Substitutions in a nanobody designed against a bacterial nucleotidyltransferase domain protein

The target is a bacterial nucleotidyltransferase domain protein: MVDEKIIEMVREYLNELISNGLKIKKAYIYGSYARGTATEESDIDLLLIAPEFDEKIDEYLPLIWLSTRKSNYKIEPVPIGEKKFNESESSPLIESVRIEGFEVAA

The starting nanobody, numbered sequentially along its chain, is: QVQLVESGGGLVQAGGSLRLSCAASRRLNFKYVVAWFRQAPGKEREFVAKIKMGDDSTTYGDSVKGRFTISRDNAEYLVYLQMDSLKPEDTAVYYCAALPGLYGSEKAENYKYWGQGTQVTVSS

The two are predicted to dock like this:
């Protein structure tokens, strides 16, 4: 279960990214917040899926980092391309999200 | 939040070797890419090497290929830069950097976490 305050914080972050031109397809909270084991010192681990990350990730990384400022840098985003996320070959990160991820809609 | 601390810098004669270490305040697991950058006086920060922690794949800048090796410890708290066959042109402050992501980057501006730097001086 993910606290509603955390979900709203992530939604605000996603909306800022979208307003700056990213086509966020999916986003997942994972890690300690998704498992319900987070403490006050835990980062909010967030997987971001967008097609721009397949070919243009360098163009968007500074925006992704800057936009965490409103959560007092609590959100730790990991960008992944839509093609990469949909590949059957799994990274340990993608498998972790499939097992425990909590989808947040913008 | 990740804190990075470099160590192992110093003065060395040309042709010598040094090993730099980057210690992380938390485990740098499979979701991180770790890189070394360097900056000589009056120059922009230059990409040296990166390692994807998820699969250990490595990339090197052209000026250091064959001489430098990036590696990590099994616990994923330390990343190393082994520098062999050092040249005076390798003199710089060396920085450890990390970003959460599967792709990595050779552009310094794309790294989220940075160490303070360690000086390497190669005398002729």
């Amino acid at each position: 279960m993910v606290d509603e305050k955390i979900i709203e914080m992530v939604r605000e972050y996603l909306n800022e990214l979208i307003s700056n031109g990213l086509k966020i397809k999916k986003a997942y909270i994972y890690g300690s917040y998704a498992r319900g084991t987070a403490t006050e010192e835990s980062d909010i681990d967030l997987l971001l899926i967008a097609p721009e990350f397949d070919e243009k990730i360098d163009e968007y990384l500074p925006l992704i980092w800057l936009s965490t400022r409103k959560s007092n840098y609590k959100i730790e985003p990991v960008p992944i391309g839509e093609k990469k996320f949909n590949e059957s070959e799994s990274s340990p990160l993608i498998e972790s999200v499939r097992i425990e991820g909590f989808e947040v809609a913008a | 939040q990740v804190q990075l601390v470099e160590s192992g810098g110093g003065l060395v004669q040309a042709g010598g070797s040094l090993r730099l270490s980057c210690a992380a305040s938390r485990r740098l697991n499979f979701k991180y890419v770790v890189a070394w950058f360097r900056q000589a006086p009056g120059k922009e920060r230059e990409f040296v090497a990166k390692i994807k922690m998820g699969d250990d794949s490595t990339t090197y800048g052209d000026s250091v290929k064959g001489r430098f090796t990036i590696s990590r410890d099994n616990a994923e708290y330390l990343v190393y830069l082994q520098m062999d066959s050092l040249k005076p042109e390798d003199t710089a402050v060396y920085y450890c950097a990390a970003l959460p992501g599967l792709y990595g980057s050779e552009k310094a501006e794309n790294y989220k976490y940075w160490g303070q730097g360690t000086q390497v001086t190669v005398s002729s």

All structures and effects on binding described here come from computational prediction, not from experiment.

The first variant, S105D+Y113T, has a strongly negative predicted effect against the starting design, which serves as the baseline. In the binder's CDR3 loop, S105 hydrogen bonds to target D58 and Y113 to target E76. The variant cannot be placed on the target with confidence. Aspartate may be repelled by D58, and threonine is probably too short to reach E76.

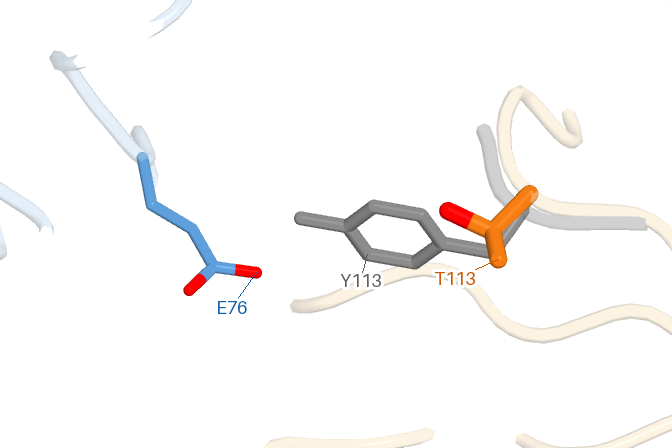
Y113T near target E76, with the variant overlaid on the baseline pose; the old side chain is gray, the new one orange and the target blue. Here and below, any dashes link polar atoms that lie close in one sampled model; the text goes by what most predictions agree on, which may be fewer bonds.

For P100W+K112F, the predicted effect is strongly negative. Both original CDR3 residues lie against target W65, and P100 also touches target E76. No reliable complex emerges, perhaps because two large rings crowd a surface fitted by a compact proline and a flexible lysine.

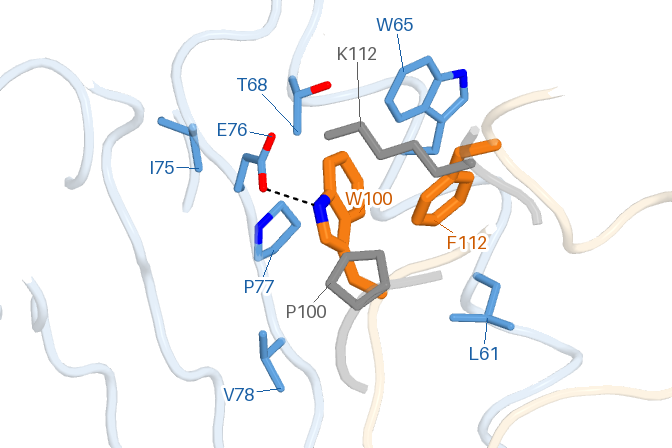
P100W+K112F with target L61, W65, T68 and I75 to V78.

F30Y+Y113D is predicted to be essentially neutral and is not kept. The new CDR1 tyrosine rests on target P92 and L93 as phenylalanine did. D113 gives up the hydrogen bond to target E76, while binder N110 gains one to the backbone of target D58. The bond from Y113 thus appears dispensable in this setting.

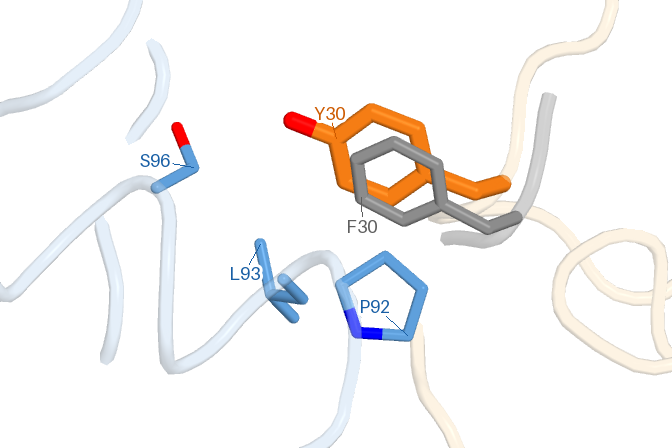
F30Y beside target P92, L93 and S96.

G101R+S105F has a large negative predicted effect. In the baseline, binder G101 only grazes target V78 and S105 bonds to target D58. The variant has no dependable pose. Arginine may not fit where glycine sits, and phenylalanine cannot replace a hydroxyl's hydrogen bond.

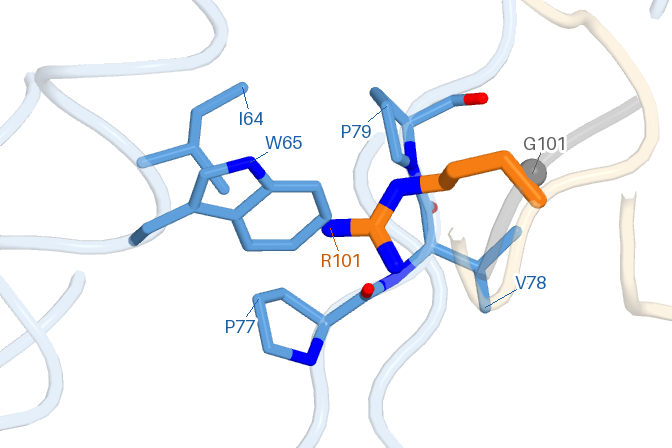
G101R overlaid on the baseline pose, near target I64, W65 and P77 to P79.

With Y103F+K112S, the predicted effect is sharply negative. Y103, in CDR3, nestles against target I57, I80 and K84 and hydrogen bonds to the backbone of G81. Phenylalanine lacks the tyrosine hydroxyl, and serine offers little of lysine's reach across target W65. Either loss could explain why the binding mode becomes uncertain.

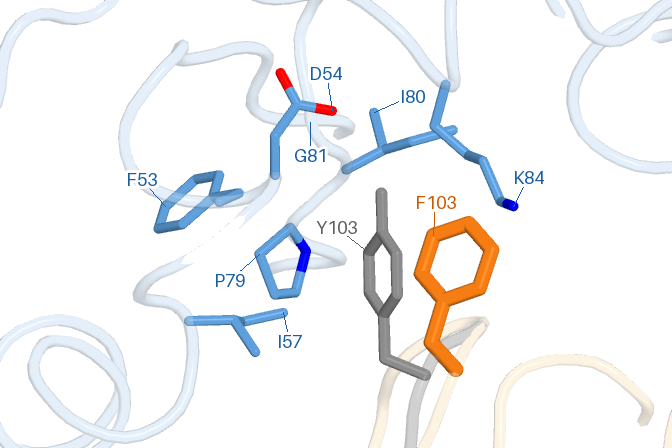
Y103F among target F53, D54, I57, P79 to G81 and K84.

The predicted effect of L102Y+Y103F is negative. Binder L102 normally meets target I80 and L93, a hydrophobic pairing that a longer, more polar tyrosine may disturb. The neighboring hydroxyl at 103 is again missing, and the complex is not modelled with confidence.

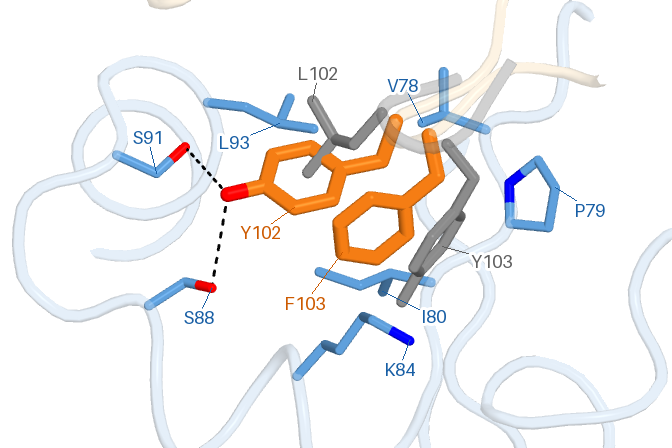
L102Y+Y103F near target V78 to I80, K84, S88, S91 and L93.

P100Y+Y111F yields a strongly negative predicted effect. Binder Y111 only brushes target W65, whereas P100 sits directly against target W65 and E76. The pose becomes unreliable. Replacing proline is the likelier cause, since it both adds bulk and frees a constrained loop backbone.

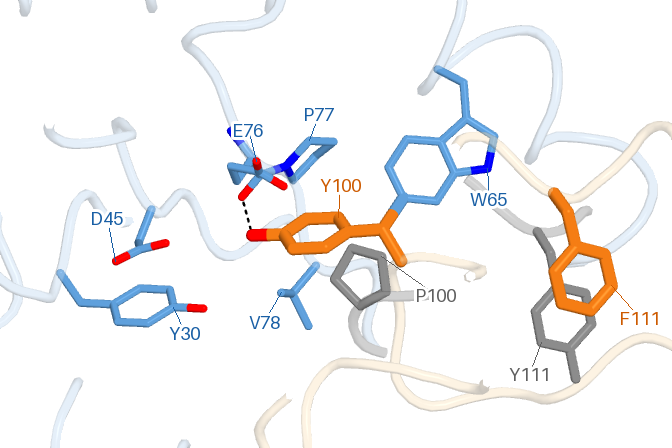
P100Y+Y111F with target Y30, D45, W65 and E76 to V78.

For R26S+Y113D, the prediction is strongly negative. R26, in CDR1, forms salt bridges with target D43 and E76 that serine cannot make, and no convincing pose remains. Because Y113D was tolerated alongside F30Y, suspicion falls on the lost positive charge, although here the binder gives up two partners of E76 at once.

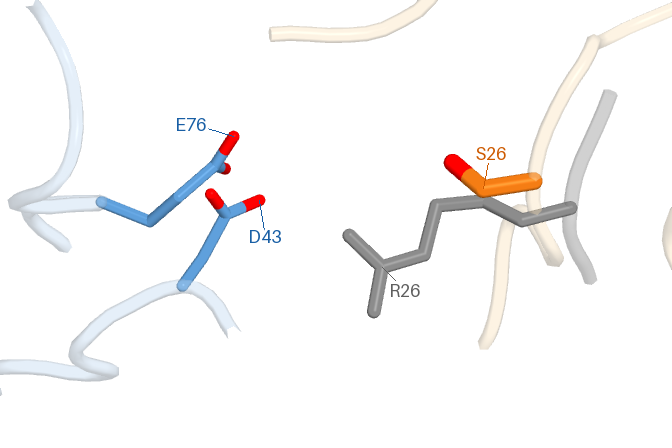
R26S beside target D43 and E76.

Y103R+K112D is also strongly negative in its predicted effect, and its placement is uncertain. Arginine removes the ring that lies against target I57 and I80 and brings a positive charge near target K84. Aspartate shortens the side chain on target W65 and puts a negative charge near target E76. Both are plausible mismatches.

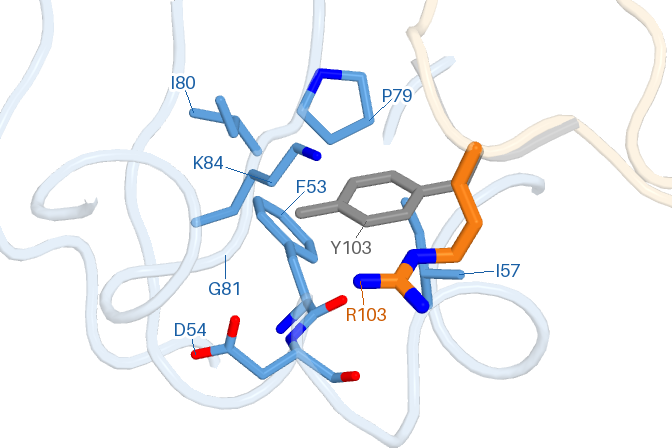
Y103R overlaid on the baseline pose, among target F53, D54, I57, P79 to G81 and K84.

S105N+N110Q has a negative predicted effect. In CDR3, N110 hydrogen bonds to target D58, touches L61 and uses its backbone to bond to W65, while S105 also engages D58. Both replacements are polar but longer, and the variant finds no trustworthy pose. The spacing of these hydrogen bonds may therefore matter.

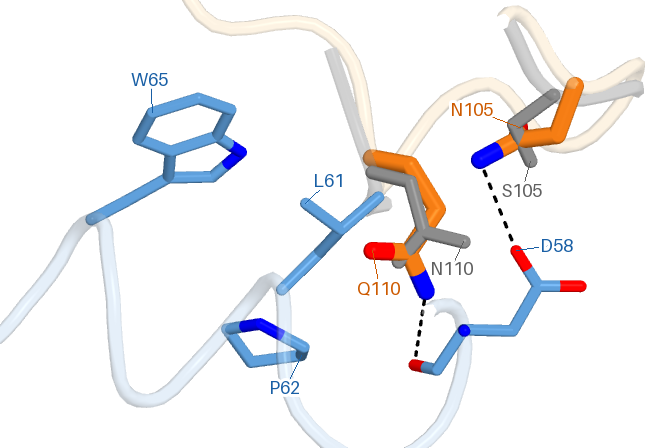
S105N+N110Q with target D58, L61, P62 and W65.

The predicted effect of Y32L+P100V is heavily negative. Y32, in CDR1, both leans on target E76 and hydrogen bonds to it, and leucine cannot supply that bond. Valine is close to proline in size but lacks its backbone constraint. With no reliable complex to inspect, the two contributions cannot be separated.

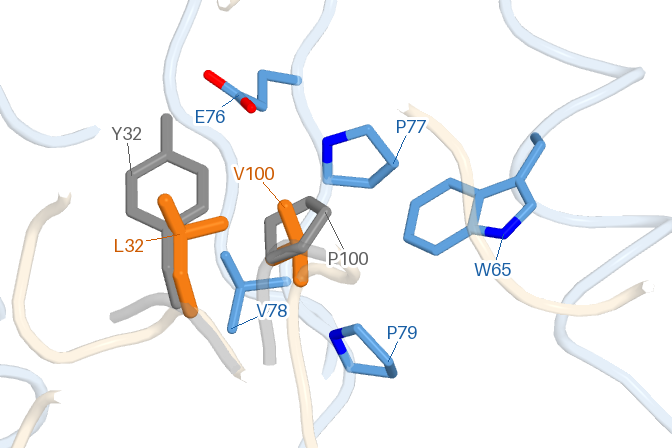
Y32L+P100V overlaid on the baseline pose, near target W65 and E76 to P79.

K112R has a strongly positive predicted effect and becomes the baseline. Lysine simply lay against target W65. Arginine keeps that contact, adds packing and a hydrogen bond with target T68, and bonds to the backbone of target I75. Its flat guanidinium group carries several hydrogen bond donors, which probably suits a site with an aromatic ring beside polar acceptors. Elsewhere, binder Q1 settles against target Y73, and binder K31 bonds to target Y30.

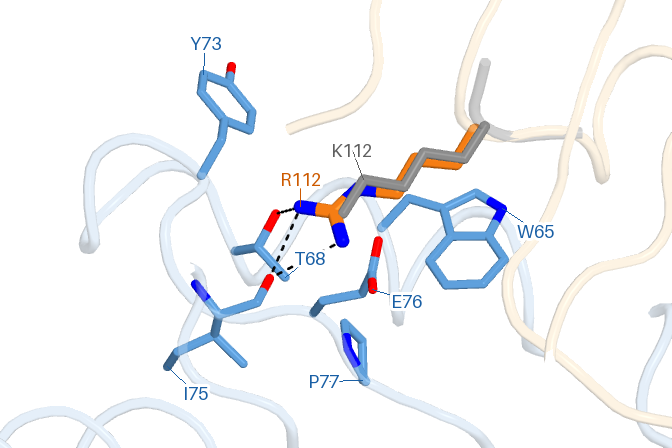
K112R with target W65, T68, Y73 and I75 to P77.

For K52I+L99F, the predicted effect is positive, and both substitutions are carried forward. Position 52, in CDR2, has no stable target contact before or after. In CDR3, L99 scarcely reached target W65, whereas F99 packs against both L61 and W65. Better cover of this hydrophobic patch is a plausible explanation, though K52I may contribute indirectly. Binder R112 also gains a salt bridge to target E76 as binder K31 loses its own.

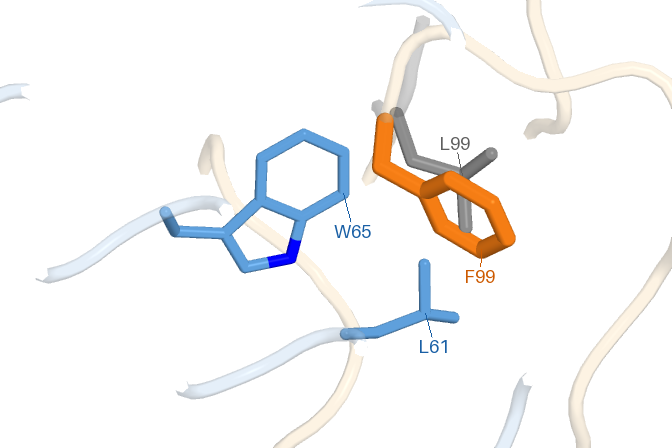
L99F against target L61 and W65.

Y111H+R112Y produces a large negative predicted effect. Binder position 111 remains at the fringe of target W65. Y112 still touches target W65 and T68 and hydrogen bonds to T68, but it loses the bond to the I75 backbone and the salt bridge to E76, which passes back to binder K31. Packing without arginine's charge and multiple donors seems insufficient.

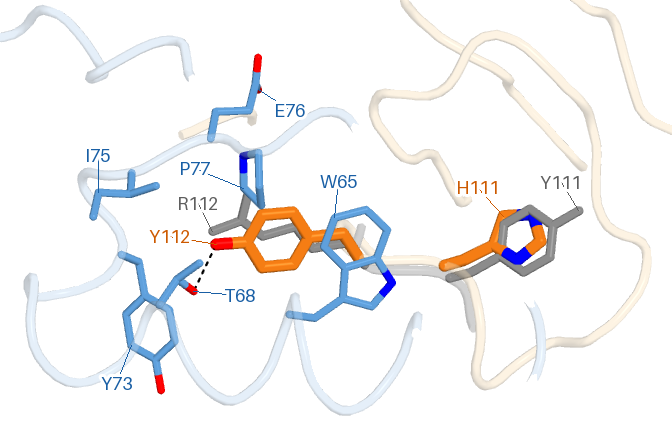
Y111H+R112Y near target W65, T68, Y73 and I75 to P77.

With F99I+S105T, the predicted effect is strongly negative. I99 still contacts target L61 and W65, and T105 bonds to target D58 and touches L61, where S105 by now makes only a glancing contact with D58. However, binder N110 loses its backbone bond to W65, and R112 loses its links to target I75 and E76. The two branched side chains may shift the loop, at a cost that outweighs the local gains.

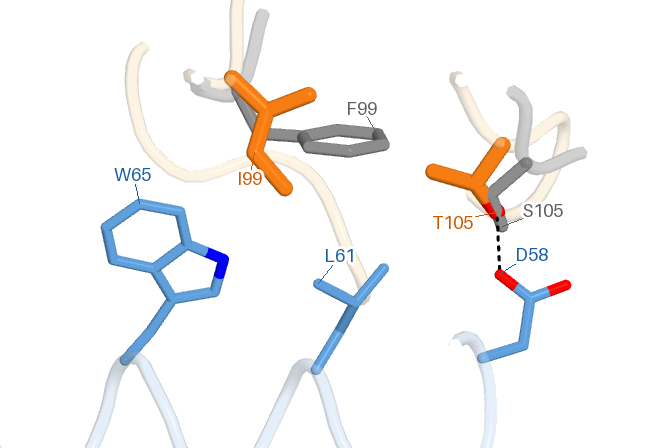
F99I+S105T with target D58, L61 and W65.

G101S+S105N is negative in its predicted effect. Binder S101 grazes target V78 just as glycine did, and N105 forms a hydrogen bond to target D58. These contacts do not account for the decline, although the loop may need glycine's conformational freedom.

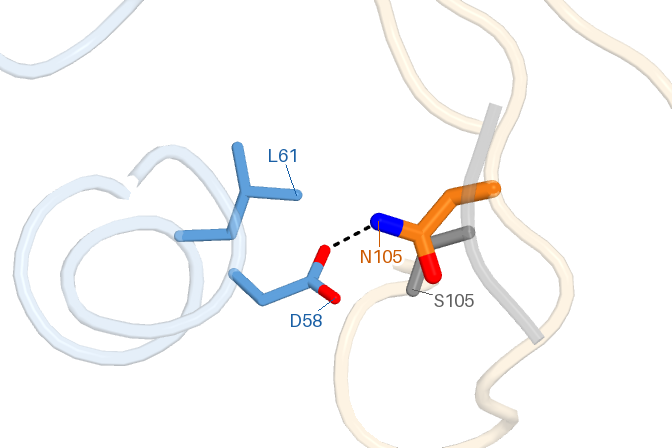
S105N beside target D58 and L61.

N29G+F30G has a positive predicted effect and becomes the baseline. Position 29 has no lasting target contact either way, and removing the ring at 30 sacrifices packing on target P92 and most of that on L93. In exchange, binder R26 forms a salt bridge with target D45, K31 packs against target L93, and P100 reaches target P77. A more flexible CDR1 may let these neighbors settle better, though neither glycine is tested alone.

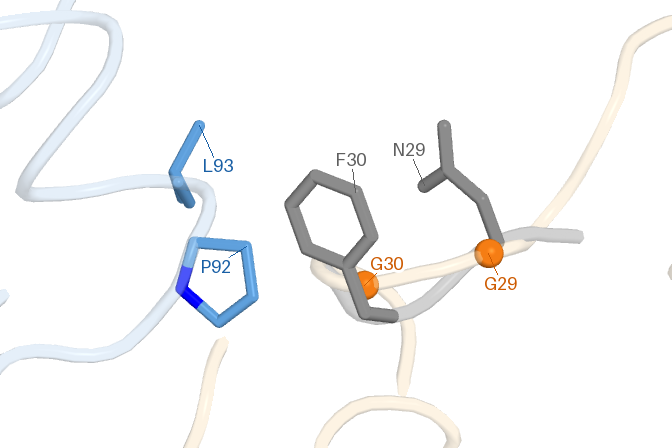
N29G+F30G near target P92 and L93.

For F99M+P100Y, the predicted effect is strongly negative. M99 does not hold phenylalanine's contacts with target L61 and W65, while Y100 touches the same target residues as proline: W65, E76 and P77. Binder R26 and K31 gain salt bridges to E76, but the links from binder Q1, R26 and K31 to target D43, D45 and Y30, respectively, disappear. The uncovered hydrophobic patch and the rearranged polar contacts may both be costly.

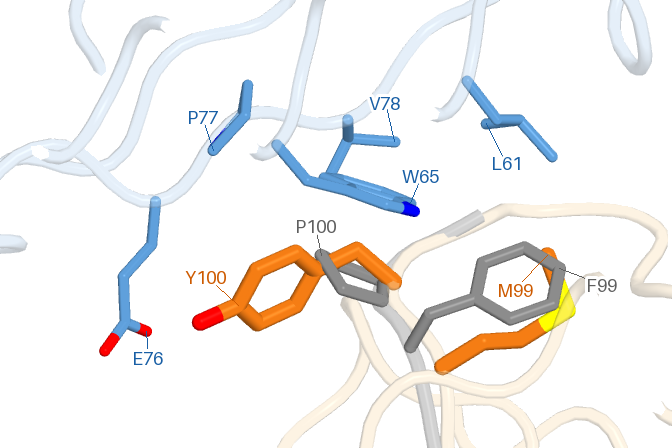
F99M+P100Y with target L61, W65 and E76 to V78.

P100Y+Y103W gives a strongly negative predicted effect and no credible pose. It enlarges the binder residue lying on target W65, E76 and P77, and replaces the tyrosine that touches target I57 and K84 and bonds to the G81 backbone. Both sites may be too closely fitted for larger rings.

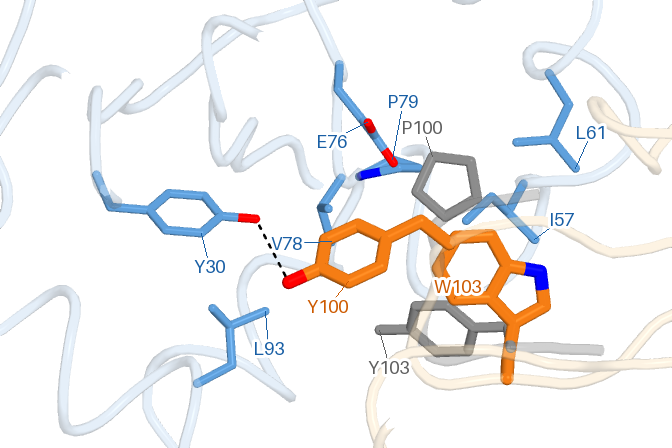
P100Y+Y103W among target Y30, I57, L61, E76, V78, P79 and L93.

The best design carries N29G+F30G+K52I+L99F+K112R. Its interface is modelled with confidence, and its predicted binding is far better than that of the starting nanobody.

Its sequence is: QVQLVESGGGLVQAGGSLRLSCAASRRLGGKYVVAWFRQAPGKEREFVAKIIMGDDSTTYGDSVKGRFTISRDNAEYLVYLQMDSLKPEDTAVYYCAAFPGLYGSEKAENYRYWGQGTQVTVSS

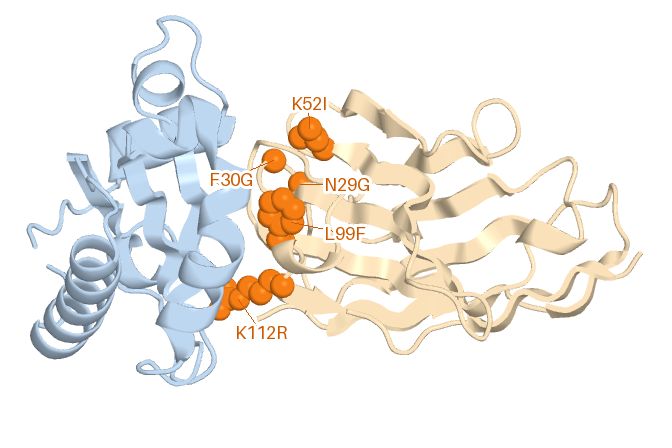
The final complex, with the target pale blue, the binder pale orange and side chains that differ from the start as orange spheres.

The predictions favor a binder that covers this target's hydrophobic surface while satisfying the acidic residues beside it. The clearest preference, and the only one isolated by a single substitution, is arginine at 112, which spans target W65, T68, I75 and E76. Around it, the favored CDR3 has phenylalanine at 99 on target L61 and W65, proline at 100 on W65, E76 and P77, and asparagine at 110 bonding to D58 and W65. Leucine at 102 meets target I80, K84 and I94, and tyrosine at 103 adds packing and a bond to the target G81 backbone. In CDR1, positively charged R26 and K31 serve the target's D43 and D45 patch, and Y32 bonds to target E76, while glycines at 29 and 30 are preferred as a pair.

The predictions disfavor variants that replace binder P100 or Y103, remove the positive charge at 26 or 112, or enlarge G101 or S105, although all this evidence comes from paired substitutions. An extra hydrogen bond at one position is no assurance of a better prediction, particularly when the contacts of neighboring residues are lost.